Substitutions in a minibinder against dihydroneopterin aldolase

The target was 7,8-dihydroneopterin aldolase, a folate biosynthesis enzyme, from Spirochaetota, and the binder was a 79-residue minibinder. All structures and binding effects described here were computed, not measured.

Target sequence: MAIIKIKNLKVKTIIGIFNHEREASQDLILNIKIAFNSTIASQTDNIQDTIDYQLLKRTIINSVEKSNFNLLEKLVEYILDIIMSYTLVTSATVEIDKPDALRFVDSVSITSSRKR

Starting design: NEEEEENKPLTAEQAESMAQEVRMKFNALMDLAGLLVEKGGGGNKVTKQELESLRVMEEMLLAKMAEYARRMAAMLAQQ

Computed backbone of the complex, before any changes:
């Protein structure tokens, strides 16, 4: 069992309920933790037996940038759907930071997890 | 229980939200497929796990589409 951490992945998407949020993309910061079954790859040293981290990152970026959810809660579940589609993944945790959500705070965030 | 909640008639806002979720799941499936085509065309072998991920995403999409159709039918039957 191994853990992949994707730290501070910056993406742009339309997110939120206010009119100005519906009209322009916002910067979000993703922090993703993925537990996966590494047993076969650790024995074979074969890239076919592990998770292609570049592909996963690109899939998340592309899908999030084309999304336009109202709620962070829906966006986080959408990202979890993508990650959990990889059968080697046993669990995942996704944190989304929305830095510009409120005055006088650095960010508002949501964290959600899913297990297989 | 969740079956009872799934059978409640949709409001117009709930119906639009479900339709949007279906569209987003379809987009995610298509994006993954496009990236896998690119990977294979670039000389890297697409893995069986990556092909299975497409199937899993398809299952998620089809499940949401079926839920949408059922809930829309229930909503329209009450008009």
């Amino acid at each position: 069992m191994a853990i992949i951490k994707i730290k501070n992945l910056k993406v742009k998407t339309i997110i939120g309920i206010f009119n100005h949020e519906r009209e322009a993309s916002q910067d979000l910061i993703l922090n993703i933790k993925i537990a996966f079954n590494s047993t076969i790859a650790s024995q074979t040293d074969n890239i076919q037996d592990t998770i292609d981290y570049q592909l996963l990152k690109r899939t998340i970026i592309n899908s999030v940038e084309k999304s336009n959810f109202n709620l962070l809660e829906k966006l986080v579940e959408y990202i979890l759907d993508i990650i959990m589609s990889y059968t080697l993944v046993t669990s995942a945790t996704v944190e989304i930071d929305k830095p510009d959500a409120l005055r006088f705070v650095d960010s508002v965030s949501i964290t959600s997890s899913r297990k297989r | 229980n969740e079956e009872e909640e799934e059978n409640k008639p949709l409001t117009a806002e709930q119906a639009e939200s479900m339709a949007q979720e279906v569209r987003m799941k379809f987009n995610a499936l298509m994006d993954l497929a496009g990236l896998l085509v690119e990977k294979g065309g670039g000389g890297n072998k697409v893995t069986k796990q990556e092909l299975e991920s497409l199937r899993v995403m398809e299952e998620m999409l089809l499940a949401k589409m079926a839920e949408y159709a059922r809930r829309m039918a229930a909503m329209l039957a009450q008009q």

The starting design lay against the target's helices. On binder helix 2, Met24, Ala28, Leu32, Leu35 and Leu36 formed a nonpolar stripe running from target Phe69 and Tyr78 to Leu55, flanked by salt bridges. The following loop touched target Gln48, and helix 3 crossed target Ser85. Each mutant was made from the parent sequence, meaning the best design so far, and was compared with it.

1. K45H replaced a loop lysine that rested against target Gln48. With K45H, the binder was predicted to bind much as before, and the parent sequence was kept. The histidine only grazed Gln48, suggesting that this contact mattered little.

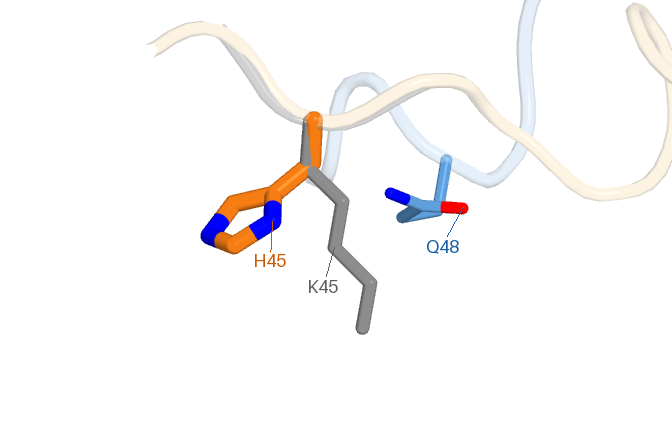
K45H beside target Gln48, with the old side chain gray, the new one orange and the target blue. Throughout, dashed lines are the polar contacts of just the one model drawn; the text follows the consensus of the predictions, so the two can differ.

2. T47I+E50Q changed a loop threonine touching target Gln48 and a helix 3 glutamate lying against target Leu55, near the like-charged Asp52. In their presence, predicted binding appeared greatly diminished. No reliable pose emerged, so contacts could not explain why removing an apparent repulsion brought no net benefit.

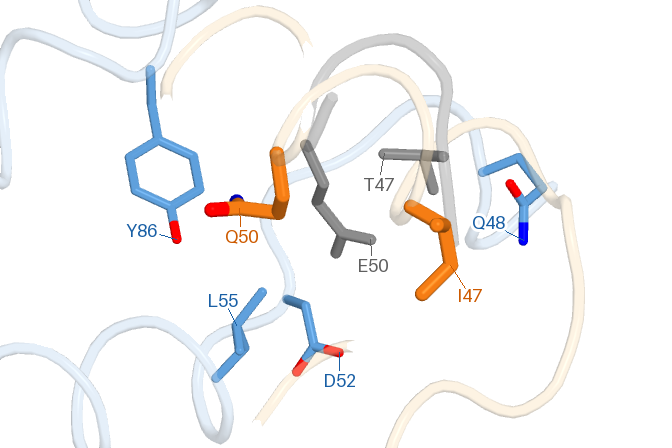
T47I+E50Q laid onto the parent pose, with target Gln48, Asp52, Leu55 and Tyr86.

3. S53K+M57F altered two helix 3 residues touching target Ser85, the serine also through a hydrogen bond. For modelled binding, the pair was strongly detrimental. The binder could not be placed with confidence, perhaps because the larger side chains crowded a close approach.

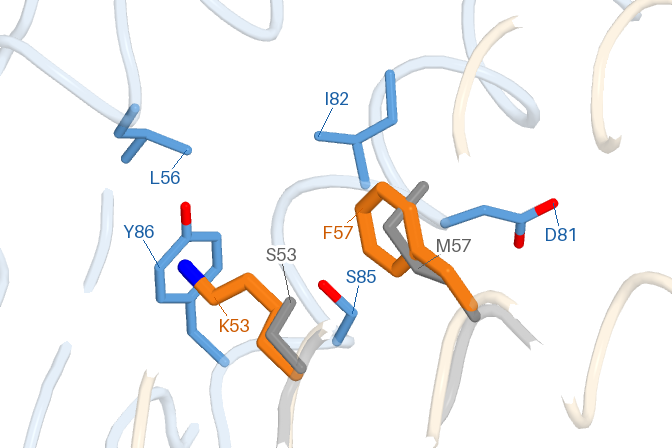
S53K+M57F laid onto the parent pose, near target Ile82, Ser85 and Tyr86.

4. S53P changed only the serine bonded to target Ser85. The mutant was predicted to bind less strongly than the parent sequence. Its placement was uncertain, and proline, which lacks a backbone amide hydrogen, may have disturbed helix 3.

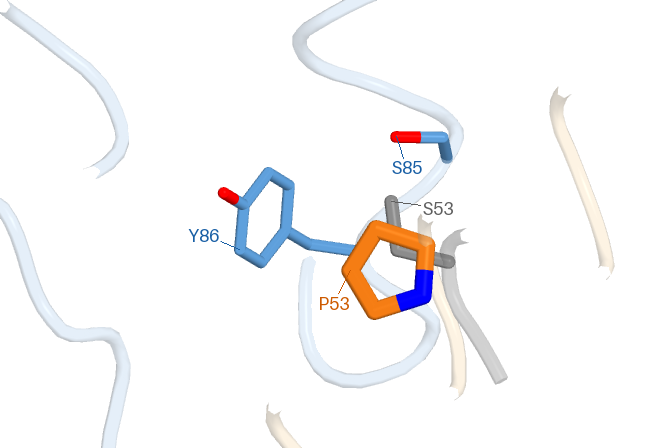
S53P beside target Ser85 and Tyr86.

5. K39H+Q49F replaced a helix 2 lysine paired with target Asp52 and a helix 3 glutamine against target Leu88. With both, the binder was expected to bind less avidly. There was no dependable pose, and either the lost positive charge or the added ring could have been responsible.

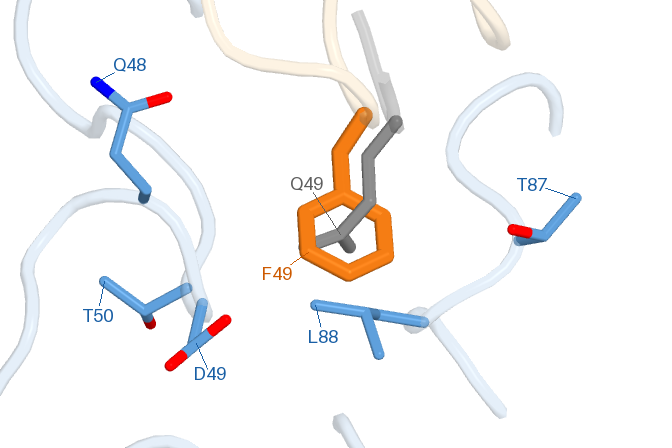
Q49F with target Gln48, Thr50, Thr87 and Leu88.

6. E52D shortened a helix 3 glutamate that just brushed target Thr87. In its presence, computed binding appeared essentially unaffected, and it was not retained. The aspartate had no lasting target contact, consistent with a peripheral position.

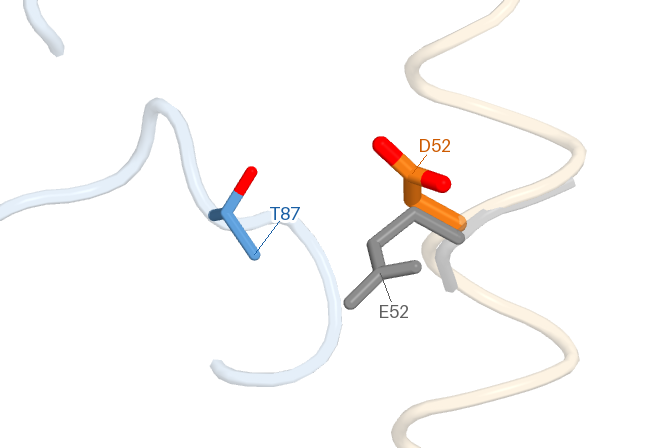
E52D near target Thr87.

7. T47I+M57Y changed the loop threonine on target Gln48 and the helix 3 methionine on target Ser85. For predicted binding, this was highly detrimental. No trustworthy pose was found. Both T47I and an aromatic residue at binder position 57 had now featured in two large losses, but neither was tested alone.

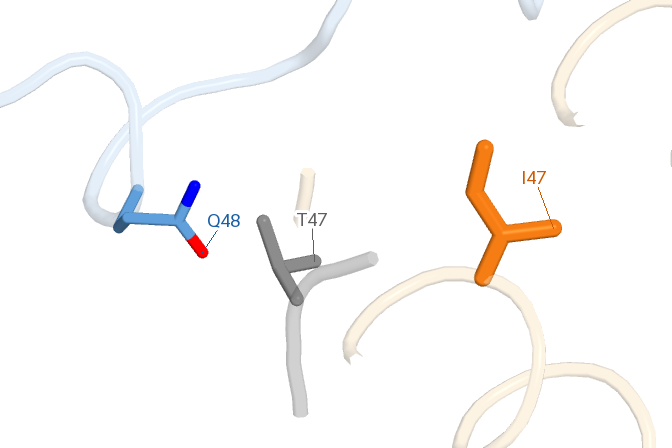
T47I laid onto the parent pose, beside target Gln48.

8. Q20G removed a helix 2 side chain that hydrogen-bonded to target Asn68. In the model, this mutant seemed to bind about as strongly as the parent sequence, which stayed unchanged. Glycine made no persistent contact, so that bond probably contributed little.

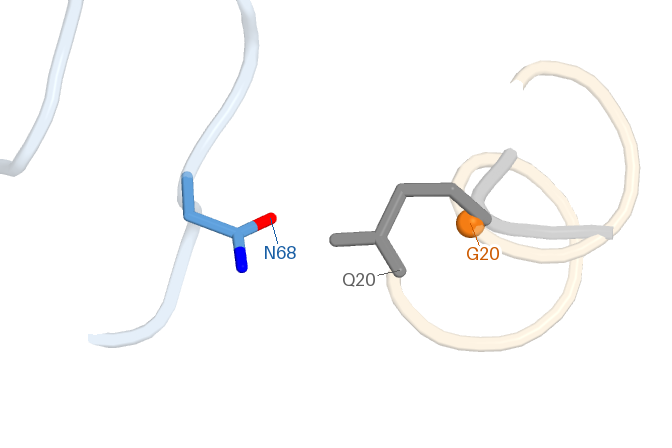
Q20G near target Asn68.

9. A28L enlarged a helix 2 alanine nestled against target Tyr78 and Ile82. With A28L, the binder was predicted to bind about as before, so alanine stayed. Leucine kept both partners. Binder Gln49 gained a hydrogen bond to the backbone of target Leu88, possibly offsetting the contacts lost by binder Gln20 and Leu36.

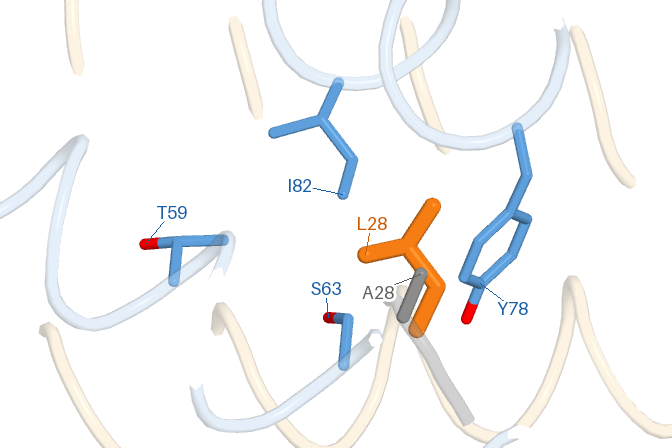
A28L among target Thr59, Ser63, Tyr78 and Ile82.

10. S53A removed the helix 3 hydroxyl from the serine bonded to target Ser85. In its presence, predicted binding appeared enhanced, and this mutant became the parent sequence. Alanine fitted against target Ser85 and Tyr86. Binder Glu52 and Met57 gained packing on target Thr87 and Ile82, respectively, while binder Lys45 lost its contact. A small, helix-favoring residue apparently served better than the hydrogen bond.

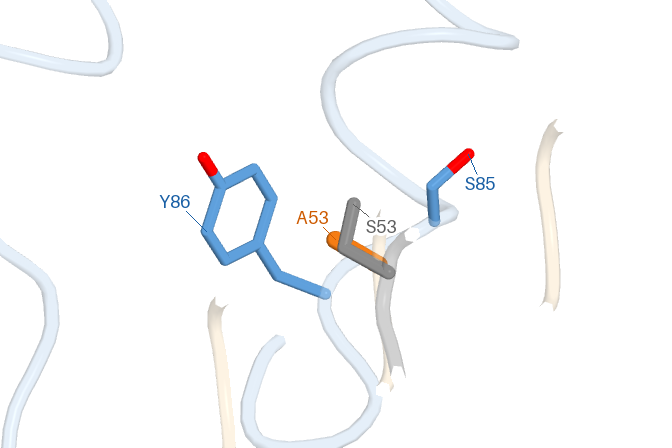
S53A beside target Ser85 and Tyr86.

11. E50V+V56Y replaced the glutamate near target Asp52 and Leu55 and a helix 3 valine on target Ser85. For computed binding, the combination was severely detrimental. The pose was unresolved. Valine's weaker helix preference or tyrosine's bulk might have unsettled helix 3.

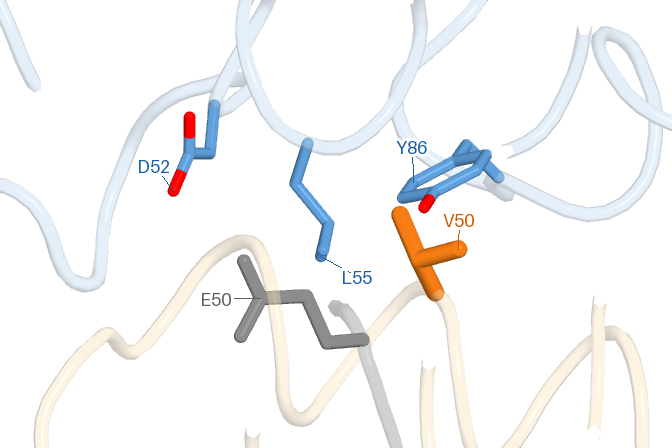
E50V laid onto the parent pose, with target Asp52, Leu55 and Tyr86.

12. M30Q+D31A changed two helix 2 residues: a methionine without a regular target partner and an aspartate that touched target Asn62 and formed a salt bridge with Lys66. The mutant was predicted to bind far more strongly than the parent sequence, and both substitutions were carried forward. Alanine only skimmed target Thr59, Asn62 and Ser63, and binder Gln49 and Met60 each lost a contact, so the contacts did not explain the gain. Alanine may have steadied the helix or avoided the cost of burying a charge, but its effect was not separated from that of M30Q.

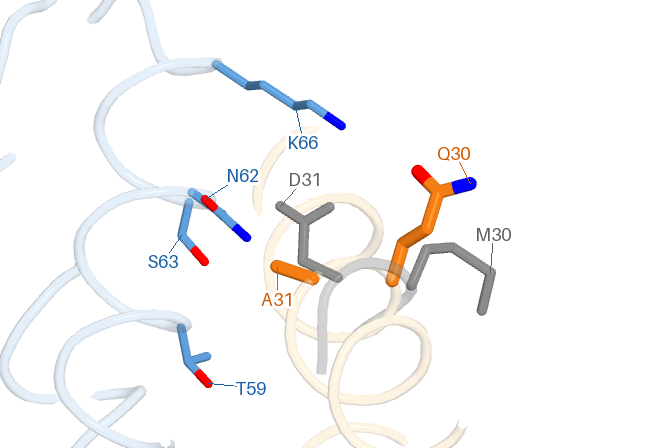
M30Q+D31A with target Thr59, Asn62, Ser63 and Lys66.

13. A31G removed the methyl group that skimmed target Thr59, Asn62 and Ser63. With A31G, the binder was expected to bind less avidly. Glycine lost those light contacts, although binder Met60 returned to target Asp81. Added flexibility in helix 2 was a plausible cause.

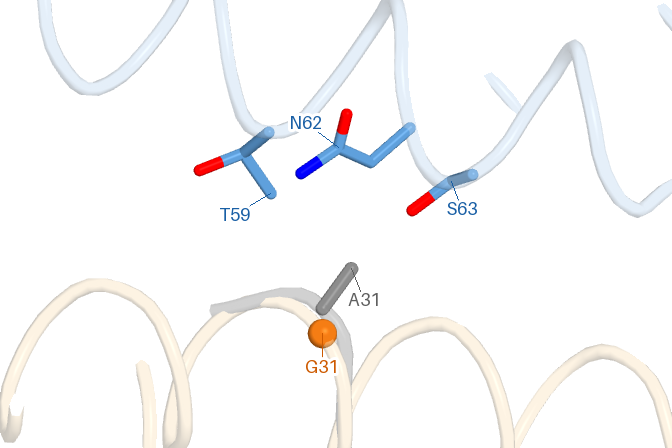
A31G near target Thr59, Asn62 and Ser63.

14. N44D+E50D changed a loop asparagine with no stable target contact and shortened the glutamate near target Leu55 and Asp52. In their presence, modelled binding appeared enhanced, and both joined the parent sequence. Binder Asp44 remained free, and Asp50 kept the same neighbors, including the like charge. Binder Asn27 gained hydrogen bonds to target Tyr78 and the Ser63 backbone, and binder Leu32 reached target Leu55, suggesting a subtle reseating that could not be assigned to either substitution.

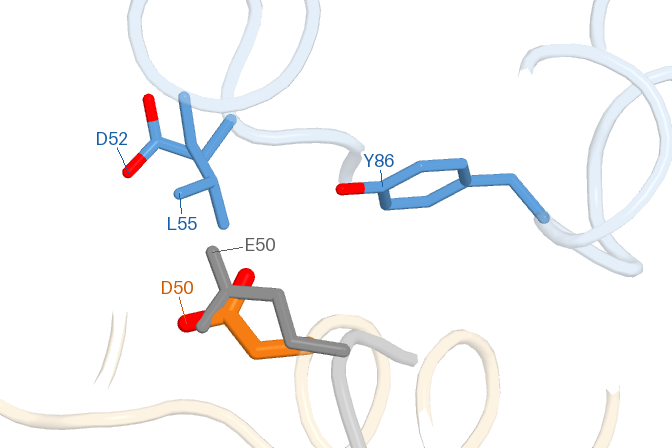
E50D with target Asp52, Leu55 and Tyr86.

15. L36Y replaced a helix 2 leucine lying against target Leu55. For predicted binding, L36Y was strongly detrimental. Tyrosine made no sustained contact, and binder Ala28 lost its backbone hydrogen bond to target Tyr78, though binder Gln20 and Asp50 gained contacts. The larger, more polar ring probably could not fit where leucine had.

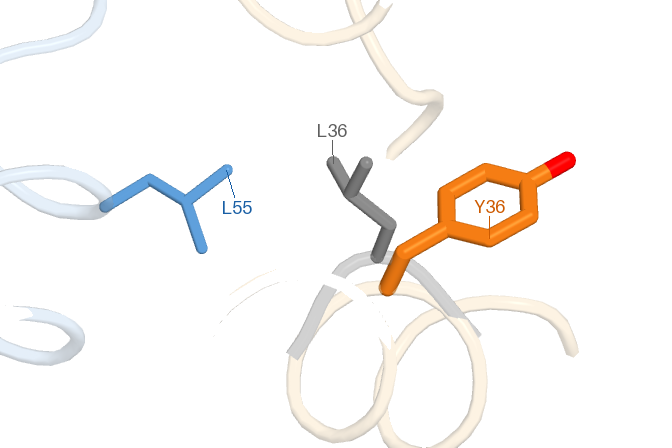
L36Y beside target Leu55.

16. E21D+L32M changed a glutamate paired with target Lys74 and a leucine on target Leu55, both in helix 2. The modelled mutant seemed to bind about as strongly as the parent sequence and was not adopted. Aspartate kept the salt bridge, while methionine lay against target Thr59 and Tyr86. Preserving charge and nonpolar character apparently sufficed.

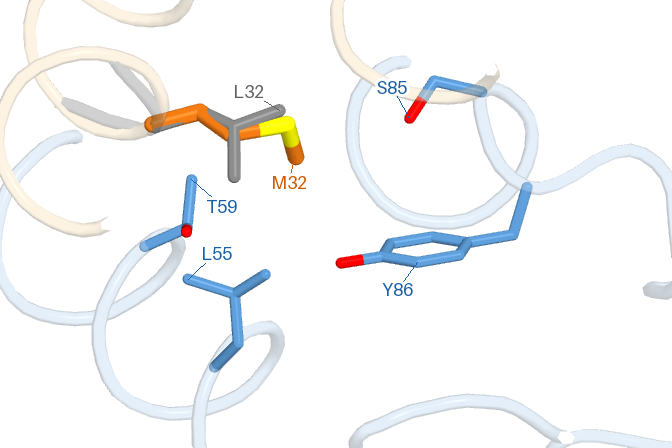
L32M among target Leu55, Thr59, Ser85 and Tyr86.

17. E38P+A53I replaced a helix 2 glutamate paired with target Arg58 and the alanine on target Ser85 and Tyr86. With these, the binder was predicted to bind far less avidly. Proline lost the salt bridge, and isoleucine retained only Tyr86. Binder Lys39, Thr47 and Lys48 also lost contacts, while Gln49 gained one. Helix distortion, crowding or both may have shifted this end of the interface.

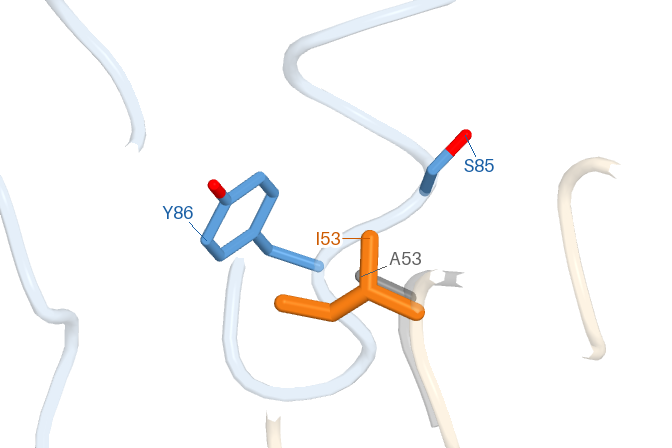
A53I beside target Ser85 and Tyr86.

18. E52Q neutralized the helix 3 glutamate that now rested on target Thr87. In its presence, computed binding appeared about the same, and glutamate was kept. Glutamine lightly brushed target Ser85 and Thr87, again suggesting a tolerant position.

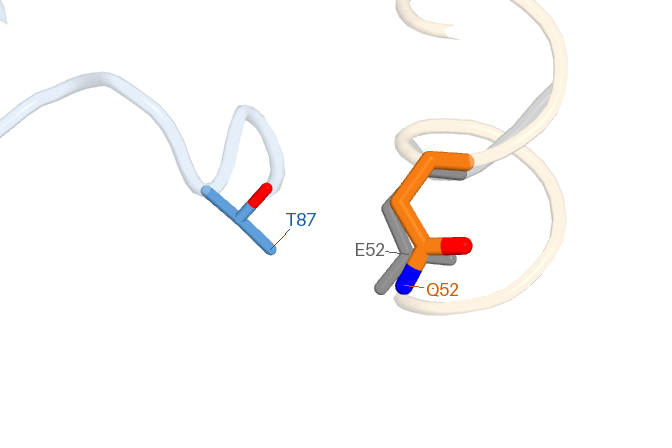
E52Q near target Thr87.

19. K25S+L36Y changed a helix 2 lysine paired with target Asp81 and the leucine on target Leu55. For predicted binding, the pair was highly detrimental. Neither new residue held a target contact, and binder Lys48 and Gln49 lost packing. Because L36Y alone had caused a large loss, the cost of K25S remained unknown.

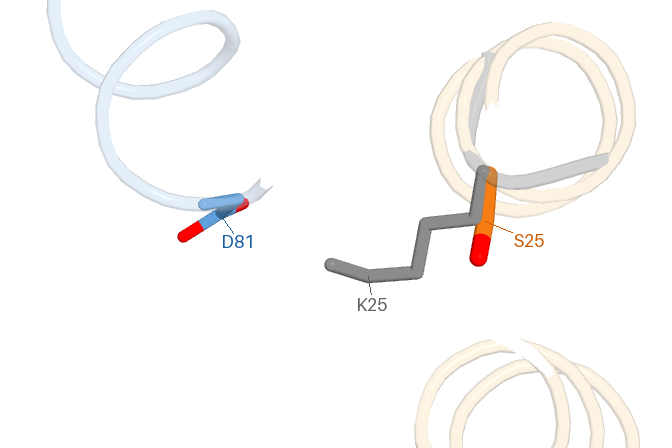
K25S near target Asp81.

The best design was mutant 14, which carried M30Q+D31A+N44D+E50D+S53A. It had a confidently modelled interface and was predicted to bind far better than the starting design.

Final design: NEEEEENKPLTAEQAESMAQEVRMKFNALQALAGLLVEKGGGGDKVTKQDLEALRVMEEMLLAKMAEYARRMAAMLAQQ

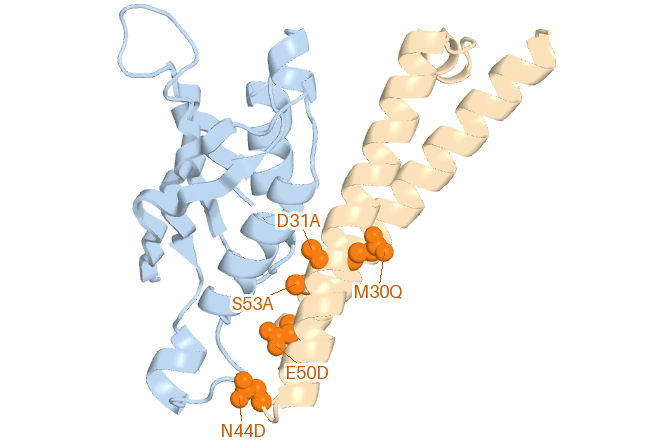
The final complex, with the target pale blue, the binder pale orange and the side chains that differ from the start as orange spheres.

Overall, the predictions favored a nonpolar helix 2 face, with binder Met24 and Ala28 over target Tyr78 and binder Leu32, Leu35 and Leu36 around target Leu55. Binder Glu21, Lys25, Glu38 and Lys39 bordered it, pairing with target Lys74, Asp81, Arg58 and Asp52, although none of these bridges was tested alone. On the binder, alanine was preferred to serine or proline at position 53 and to glycine at 31. Gln30, Asp44 and Asp50 were favored only as members of pairs, while positions 20, 28, 45 and 52 tolerated the changes tried. The predictions argued most directly against tyrosine at 36, proline at 53 and glycine at 31. Paired substitutions also suggested caution with bulky residues at 49, 53, 56 and 57, proline at 38, histidine at 39, isoleucine at 47 and removal of the acid at 50.